Client: How can a binder cover a strand surface rich in hydrophobic side chains while satisfying the backbone groups and charges around it? That is the problem posed by this bacterial DUF2750 domain-containing protein.

The target is: MAEIYITEEQRAKCRKVADAFAELYELTDVMVADAGRFGFVRLQWFSEGEGFDSAMAFSDSAELFEELWRIWYEHEVLTPVLGTPLAELDYDEIFQTLSKDRQEDILKKKAYFAALCDGGDI

My starting minibinder, 63 residues long, is: NNIYFFMKFFAGLVPKPVFKEIVEEFFEFLDKIPPEYLDSLSDEELAEIVIKFFRKKVEEYRQ

Predicted structure:
Amino acid sequence: MAEIYITEEQRAKCRKVADAFAELYELTDVMVADAGRFGFVRLQWFSEGEGFDSAMAFSDSAELFEELWRIWYEHEVLTPVLGTPLAELDYDEIFQTLSKDRQEDILKKKAYFAALCDGGDI
Amino acid sequence: NNIYFFMKFFAGLVPKPVFKEIVEEFFEFLDKIPPEYLDSLSDEELAEIVIKFFRKKVEEYRQ
């Protein structure tokens, strides 16, 4: 089951990350659950109406933060290009196709998410 | 097979918020079990625990 038991300090930090993510972003395809000493688990659905397709456990708040940000980033950047020729580009290439204002807005959102996680101390 | 494989079968049987509650209740239940005792369980024994817990909780919410 769990390979590493989470420390109480990291569990408290992970709780703040999970709460901040839930406050900022309402994604119906991601669930974050407190798994006690086993850490925090992130379940992800790729198809609506089926069971979850992916599960990951975290015992480190920085890793949880980056995973949740990655999911949001993919929804904001990748989802709009699905079904177009741009979907053949990698994530960095797709990001570079965005206007400078859009790129800056995305980076500001990441900074704001980090600030909600106890002043960026993740 | 890990516990998430067995949980998956129950995820579509209740609304996602209800499933989240059940998942958290399950980990609270496991958190009360000593680590050395959990480590002694076979994969089959652990799977049985997961299936029995989730089946019961899904049935309780559907009543």

Consultant: Every structure and outcome here is computed, with nothing measured. Each candidate is compared with the best design so far, the reference.

Client: If A11S were made, would binding suffer?

Consultant: No, it is predicted to hold steady. In helix 1, serine keeps alanine's contact with target Phe52 and hydrogen-bonds to its backbone, but gives up Gly51. The start remains the reference.

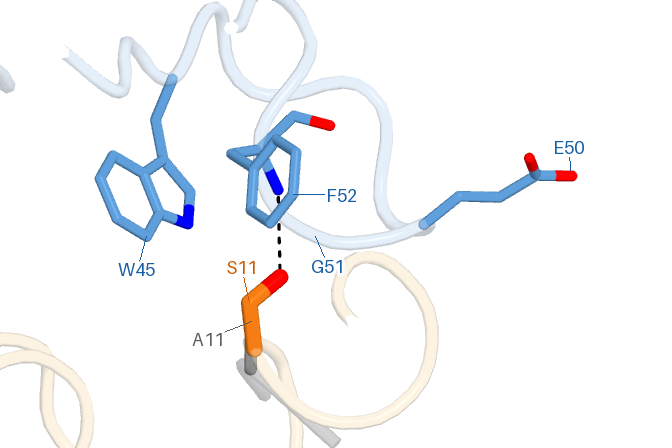
A11S beside target Trp45, Gly51 and Phe52, with the old side chain gray, the new one orange and target residues blue. The close-ups each come from a single predicted structure, whose polar contacts are dashed; the text goes by what most predictions agree on, which may be fewer bonds.

Client: Does D31V do anything to binding at all?

Consultant: Yes, it weakens predicted binding. Binder Asp31 in helix 2 holds target Arg37 through a salt bridge and hydrogen bonds. Valine has no charge to offer, and the candidate cannot be placed reliably.

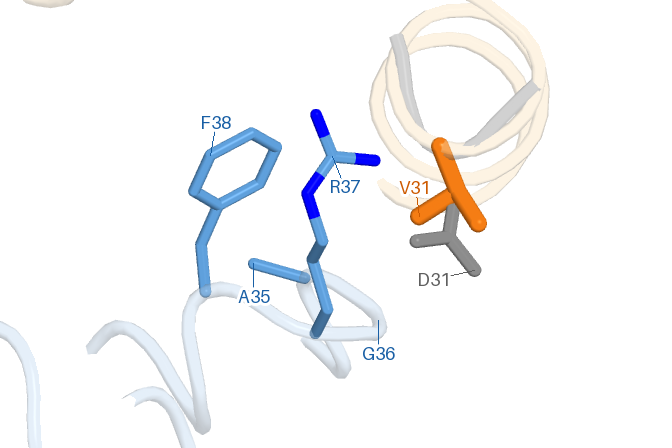
D31V near target Gly36 and Arg37.

Client: How does I3V fare against the reference?

Consultant: About equally, in the model. Shortening this helix 1 side chain loses its contact with target Met1, which apparently matters little.

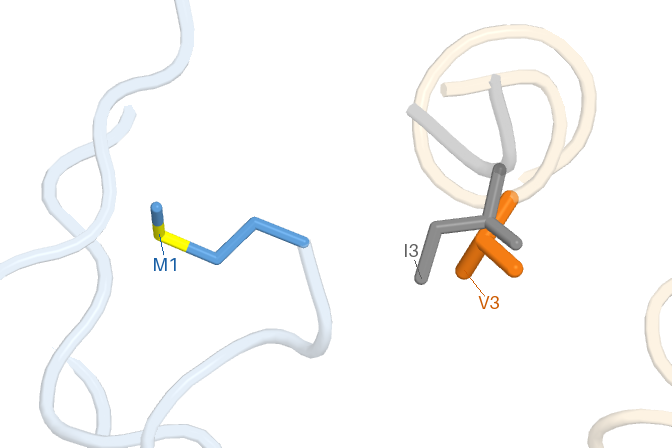
I3V beside target Met1.

Client: Would binding suffer with E24D+I33M+L38N?

Consultant: Yes, severely, the predictions say. In the reference, binder Glu24 hydrogen-bonds to the backbone of target Asp34, Ile33's backbone bonds to target Arg37, and Leu38 rests on target Phe38. The candidate has no dependable pose, and no single mutation can be blamed.

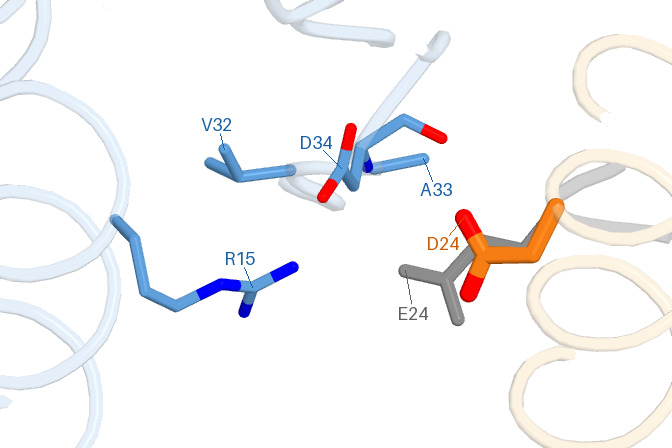
E24D, laid onto the earlier design's pose, near target Ala33 and Asp34.

Client: Does Y4K affect binding?

Consultant: Yes, it is expected to weaken it. Binder Tyr4 in helix 1 lies against target Val41, Phe52 and Ala55. A charged lysine probably suits that nonpolar patch poorly, though its placement is uncertain.

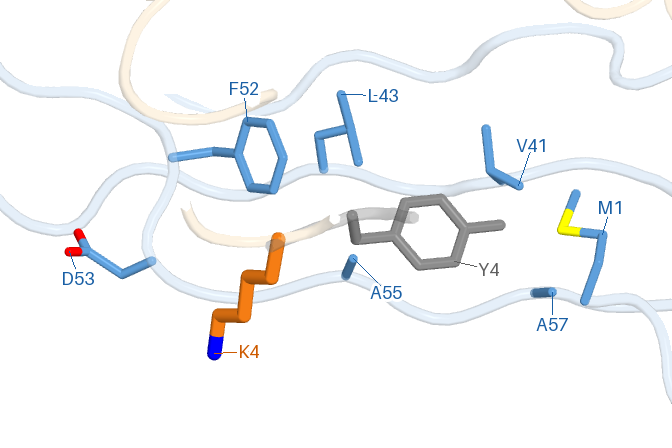
Y4K, laid onto the earlier design's pose, near target Val41, Phe52 and Ala55.

Client: How does A11S+F27Y+E28Q compare?

Consultant: It is predicted to fare better and becomes the reference. Ser11 adds its bond to target Phe52's backbone. In helix 2, Tyr27 covers target Ala35, Phe38 and Val41 as phenylalanine does, while position 28 makes no lasting contact either way. Binder Phe19 and Val23 gain target Leu43 and Ala33 respectively, though Lys16 loses its bond to target Thr28. A11S alone is neutral, so the gain seems to need at least one of the others.

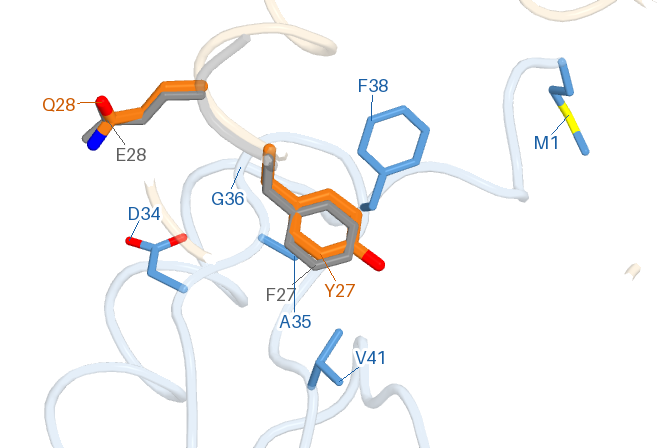
F27Y+E28Q with target Ala35, Phe38 and Val41.

Client: If L38Q were made, would binding suffer?

Consultant: Yes, modelled binding would suffer. In helix 3, glutamine still meets target Phe38 and adds a hydrogen bond to Arg37. That bond presumably cannot make up for replacing a greasy leucine beside an aromatic ring.

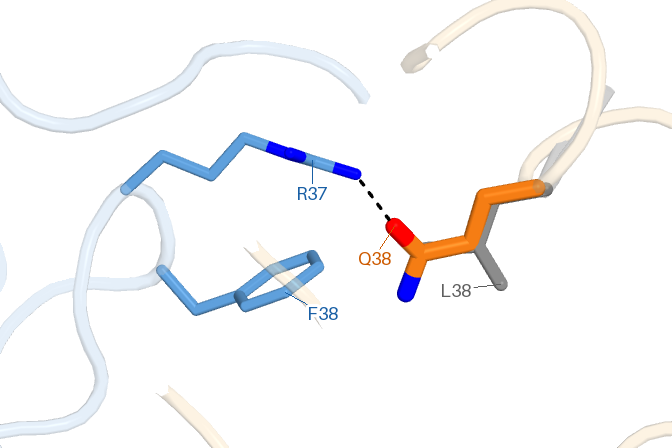
L38Q beside target Arg37 and Phe38.

Client: Does V50T do anything?

Consultant: Not really, it is computed to be neutral. Neither side chain at this helix 4 position keeps in touch with the target.

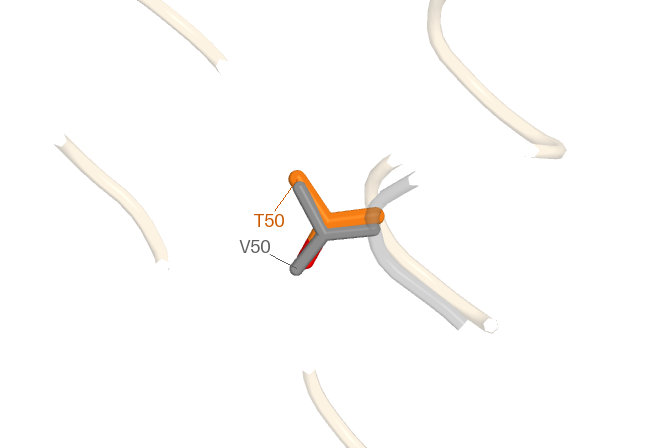
V50T, with no target residue close enough to draw.

Client: How does K16P fare?

Consultant: Far better in the predictions, and it becomes the reference. Binder Lys16 contacts target Trp45 and forms a salt bridge with Asp29. Proline keeps only Trp45, while binder Ser11 gains a backbone hydrogen bond to that tryptophan. Proline's rigid ring may steady the beginning of helix 2 against it.

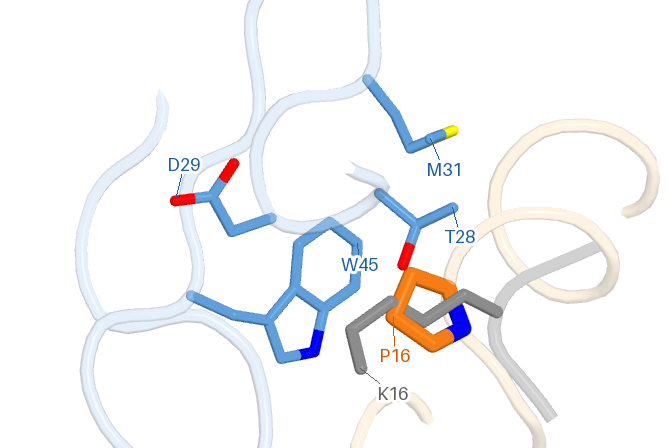
K16P near target Asp29 and Trp45.

Client: Would binding suffer with K8M+G12T+D39Y?

Consultant: Yes, the predicted loss is large. In helix 1, Met8 still touches target Phe52 and Asp53 but lacks lysine's hydrogen bond and salt bridge to them. Thr12 and helix 3's Tyr39, at previously marginal positions, reach target Glu50 and Glu3. Binder Tyr4, Ser11 and Leu30 each lose an interaction, and the mutations' effects cannot be separated.

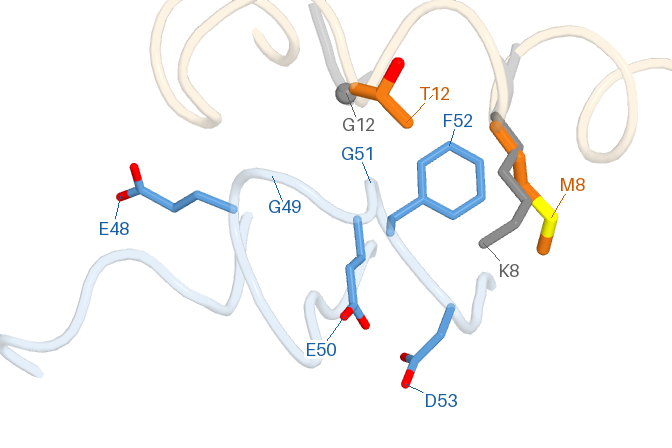
K8M+G12T with target Glu50, Phe52 and Asp53.

Client: Does D31E change binding at all?

Consultant: Yes, it weakens it in the model. Glutamate keeps the salt bridge with target Arg37, but the binder backbone at positions 30 and 31 stops hydrogen-bonding to that residue. Side-chain length seems to matter as well as charge.

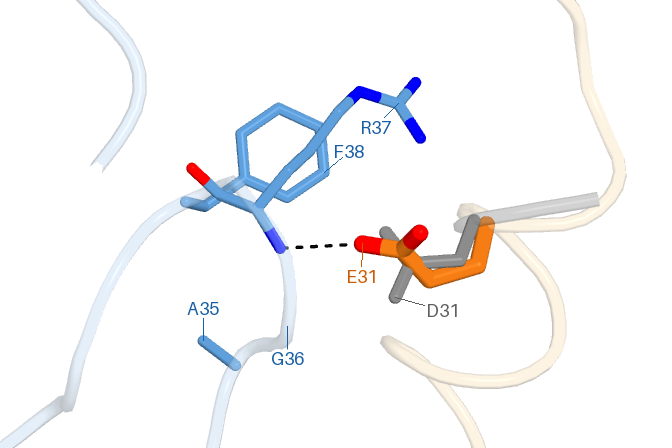
D31E beside target Gly36 and Arg37.

Client: How does E21D compare with the reference?

Consultant: About equally, by prediction. Neither acid at this helix 2 position engages the target consistently.

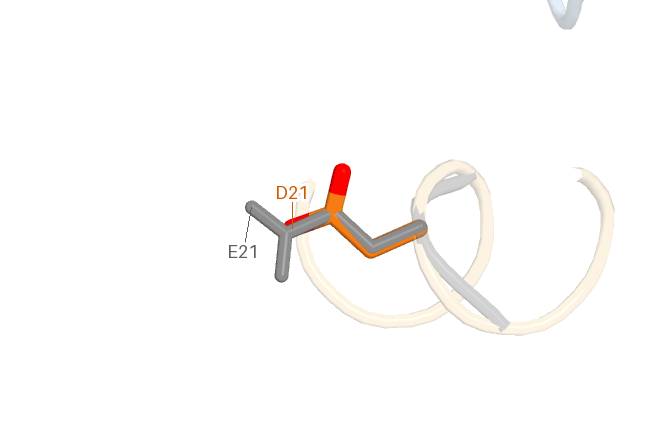
E21D, with no target residue near enough to show.

Client: If Y4R+K8G+L38F were made, would binding suffer?

Consultant: Yes, it is expected to. Arg4 keeps target Val41 and Ala55 but trades Phe52 for Ala57. Gly8 forfeits lysine's bonds to target Phe52 and Asp53, while the new phenylalanine still meets target Phe38. Thinner coverage of Phe52 is one possible cause.

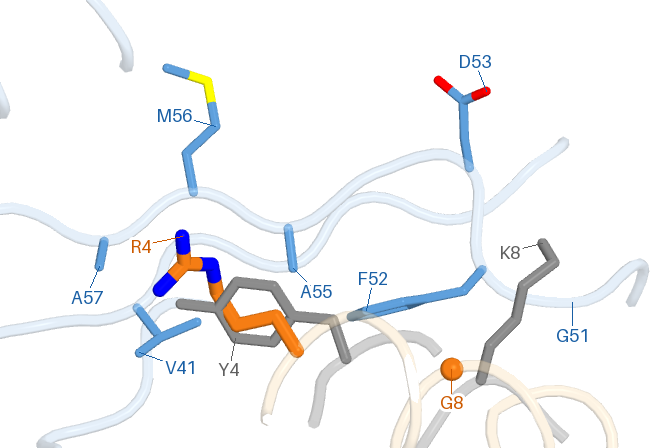
Y4R+K8G near target Val41, Phe52, Asp53 and Ala57.

Client: Does Y4F+G12P+D31E do anything to binding?

Consultant: Yes, predicted binding weakens. Phe4 exchanges target Phe52 for Met56, Pro12 settles against target Glu50 and Gly51, and Glu31's salt bridge goes to target Arg11 instead of Arg37. Binder Lys8 loses its salt bridge, and Ser11 its bond to target Trp45. D31E is unfavorable alone, so the other two may or may not contribute.

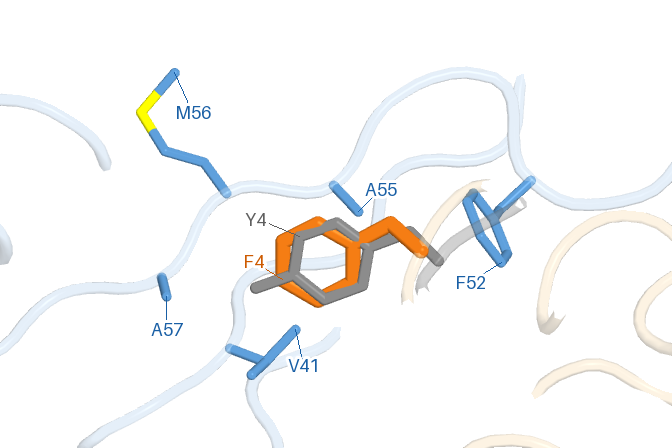
Y4F with target Val41, Phe52, Ala55 and Met56.

Client: How does E24V fare?

Consultant: Far worse, as modelled. Binder Glu24 in helix 2 lies along target Ala33 and Asp34, bonding to the latter's backbone. Valine cannot make that bond and only grazes Ala33. Binder Tyr4 and Ser11 lose contacts too, suggesting that the glutamate helps position the whole binder.

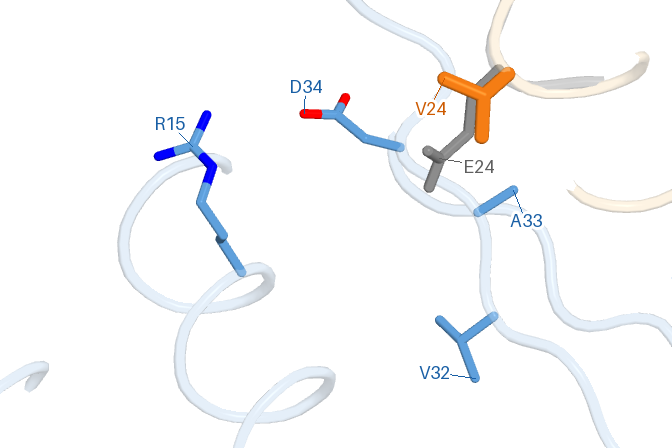
E24V near target Ala33 and Asp34.

Client: Would S11N make binding suffer?

Consultant: Yes, greatly, according to the predictions. Binder Ser11 nestles against target Trp45 and Phe52, hydrogen-bonding to both. Asparagine may be too bulky there, although there is no trustworthy pose to confirm it.

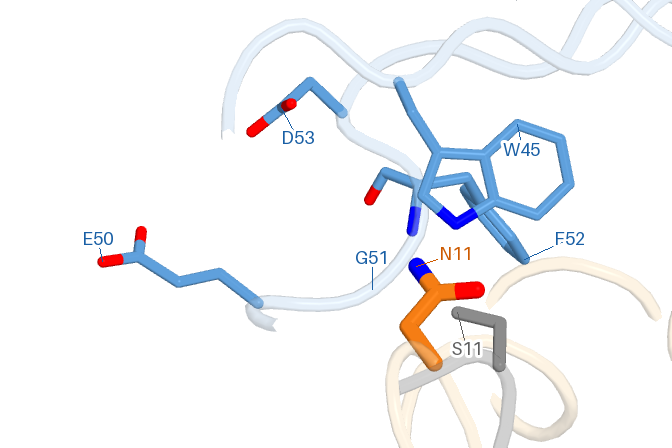
S11N, laid onto the earlier design's pose, beside target Trp45 and Phe52.

Client: Does Y27W+L38M+D39F affect binding?

Consultant: Yes, it sharply weakens computed binding. Trp27 keeps tyrosine's partners, Met38 nearly loses target Phe38, and Phe39 reaches target Glu3. Binder Val23 gains target Met31, but Tyr4, Ser11 and Pro17 each lose an interaction. The larger rings might shift the binder, though no mutation is tested alone.

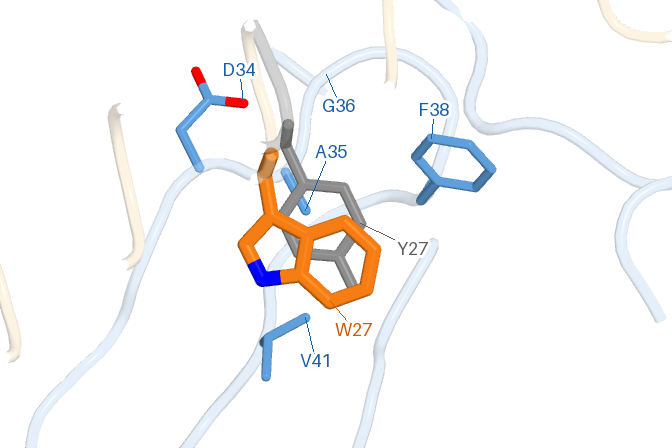
Y27W with target Ala35, Phe38 and Val41.

Client: How does S11G compare?

Consultant: It is predicted to fare far worse. Glycine loses serine's hydrogen bonds and merely brushes target Trp45 and Gly51. Binder Lys8 and Asp31 also lose bonds to the target backbone, and new contacts with target Met1 do not compensate. Taken with alanine and asparagine, this suggests the position needs a side chain, but a small one.

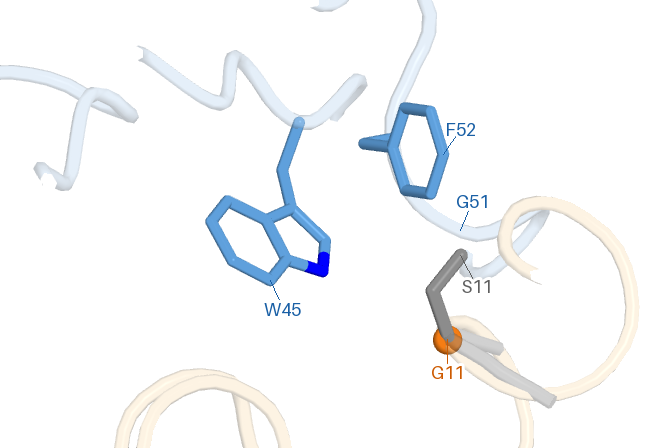
S11G near target Trp45, Gly51 and Phe52.

Client: Which design comes out best overall?

Consultant: The one carrying A11S+K16P+F27Y+E28Q. It is predicted to bind far better than the start, with a confidently modelled interface.

Its sequence is: NNIYFFMKFFSGLVPPPVFKEIVEEFYQFLDKIPPEYLDSLSDEELAEIVIKFFRKKVEEYRQ

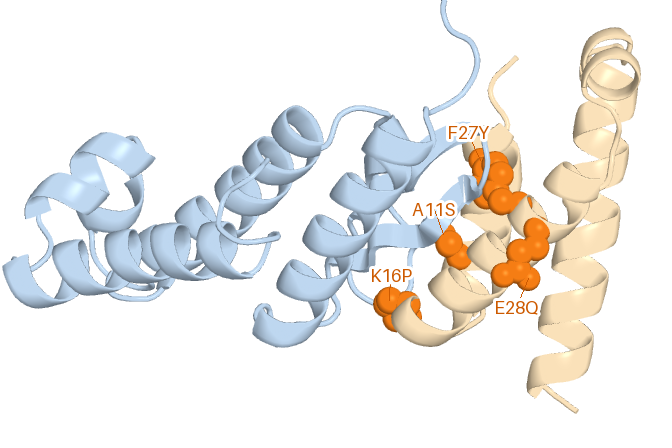
The final complex, with the target pale blue, the binder pale orange and side chains that differ from the start as orange spheres.

Client: So what does this target want from a binder?

Consultant: The predictions favor nonpolar cover for its hydrophobic patches: binder Tyr4 over target Val41, Phe52 and Ala55, and Tyr27 and Leu38 against target Phe38. Around target Trp45 and Phe52, they favor the binder's small Ser11 and rigid Pro16, alongside the untested Met7 and Phe19.

The preferred polar anchors are binder Glu24 on the backbone of target Asp34, Asp31 on target Arg37 and, less certainly, Lys8 on target Asp53. Binder positions 3, 21 and 50 tolerate the modest changes tried. The predictions argue against positive charge at 4, glycine or asparagine at 11, valine at either acidic anchor, a longer acid at 31, and a polar amide at 38.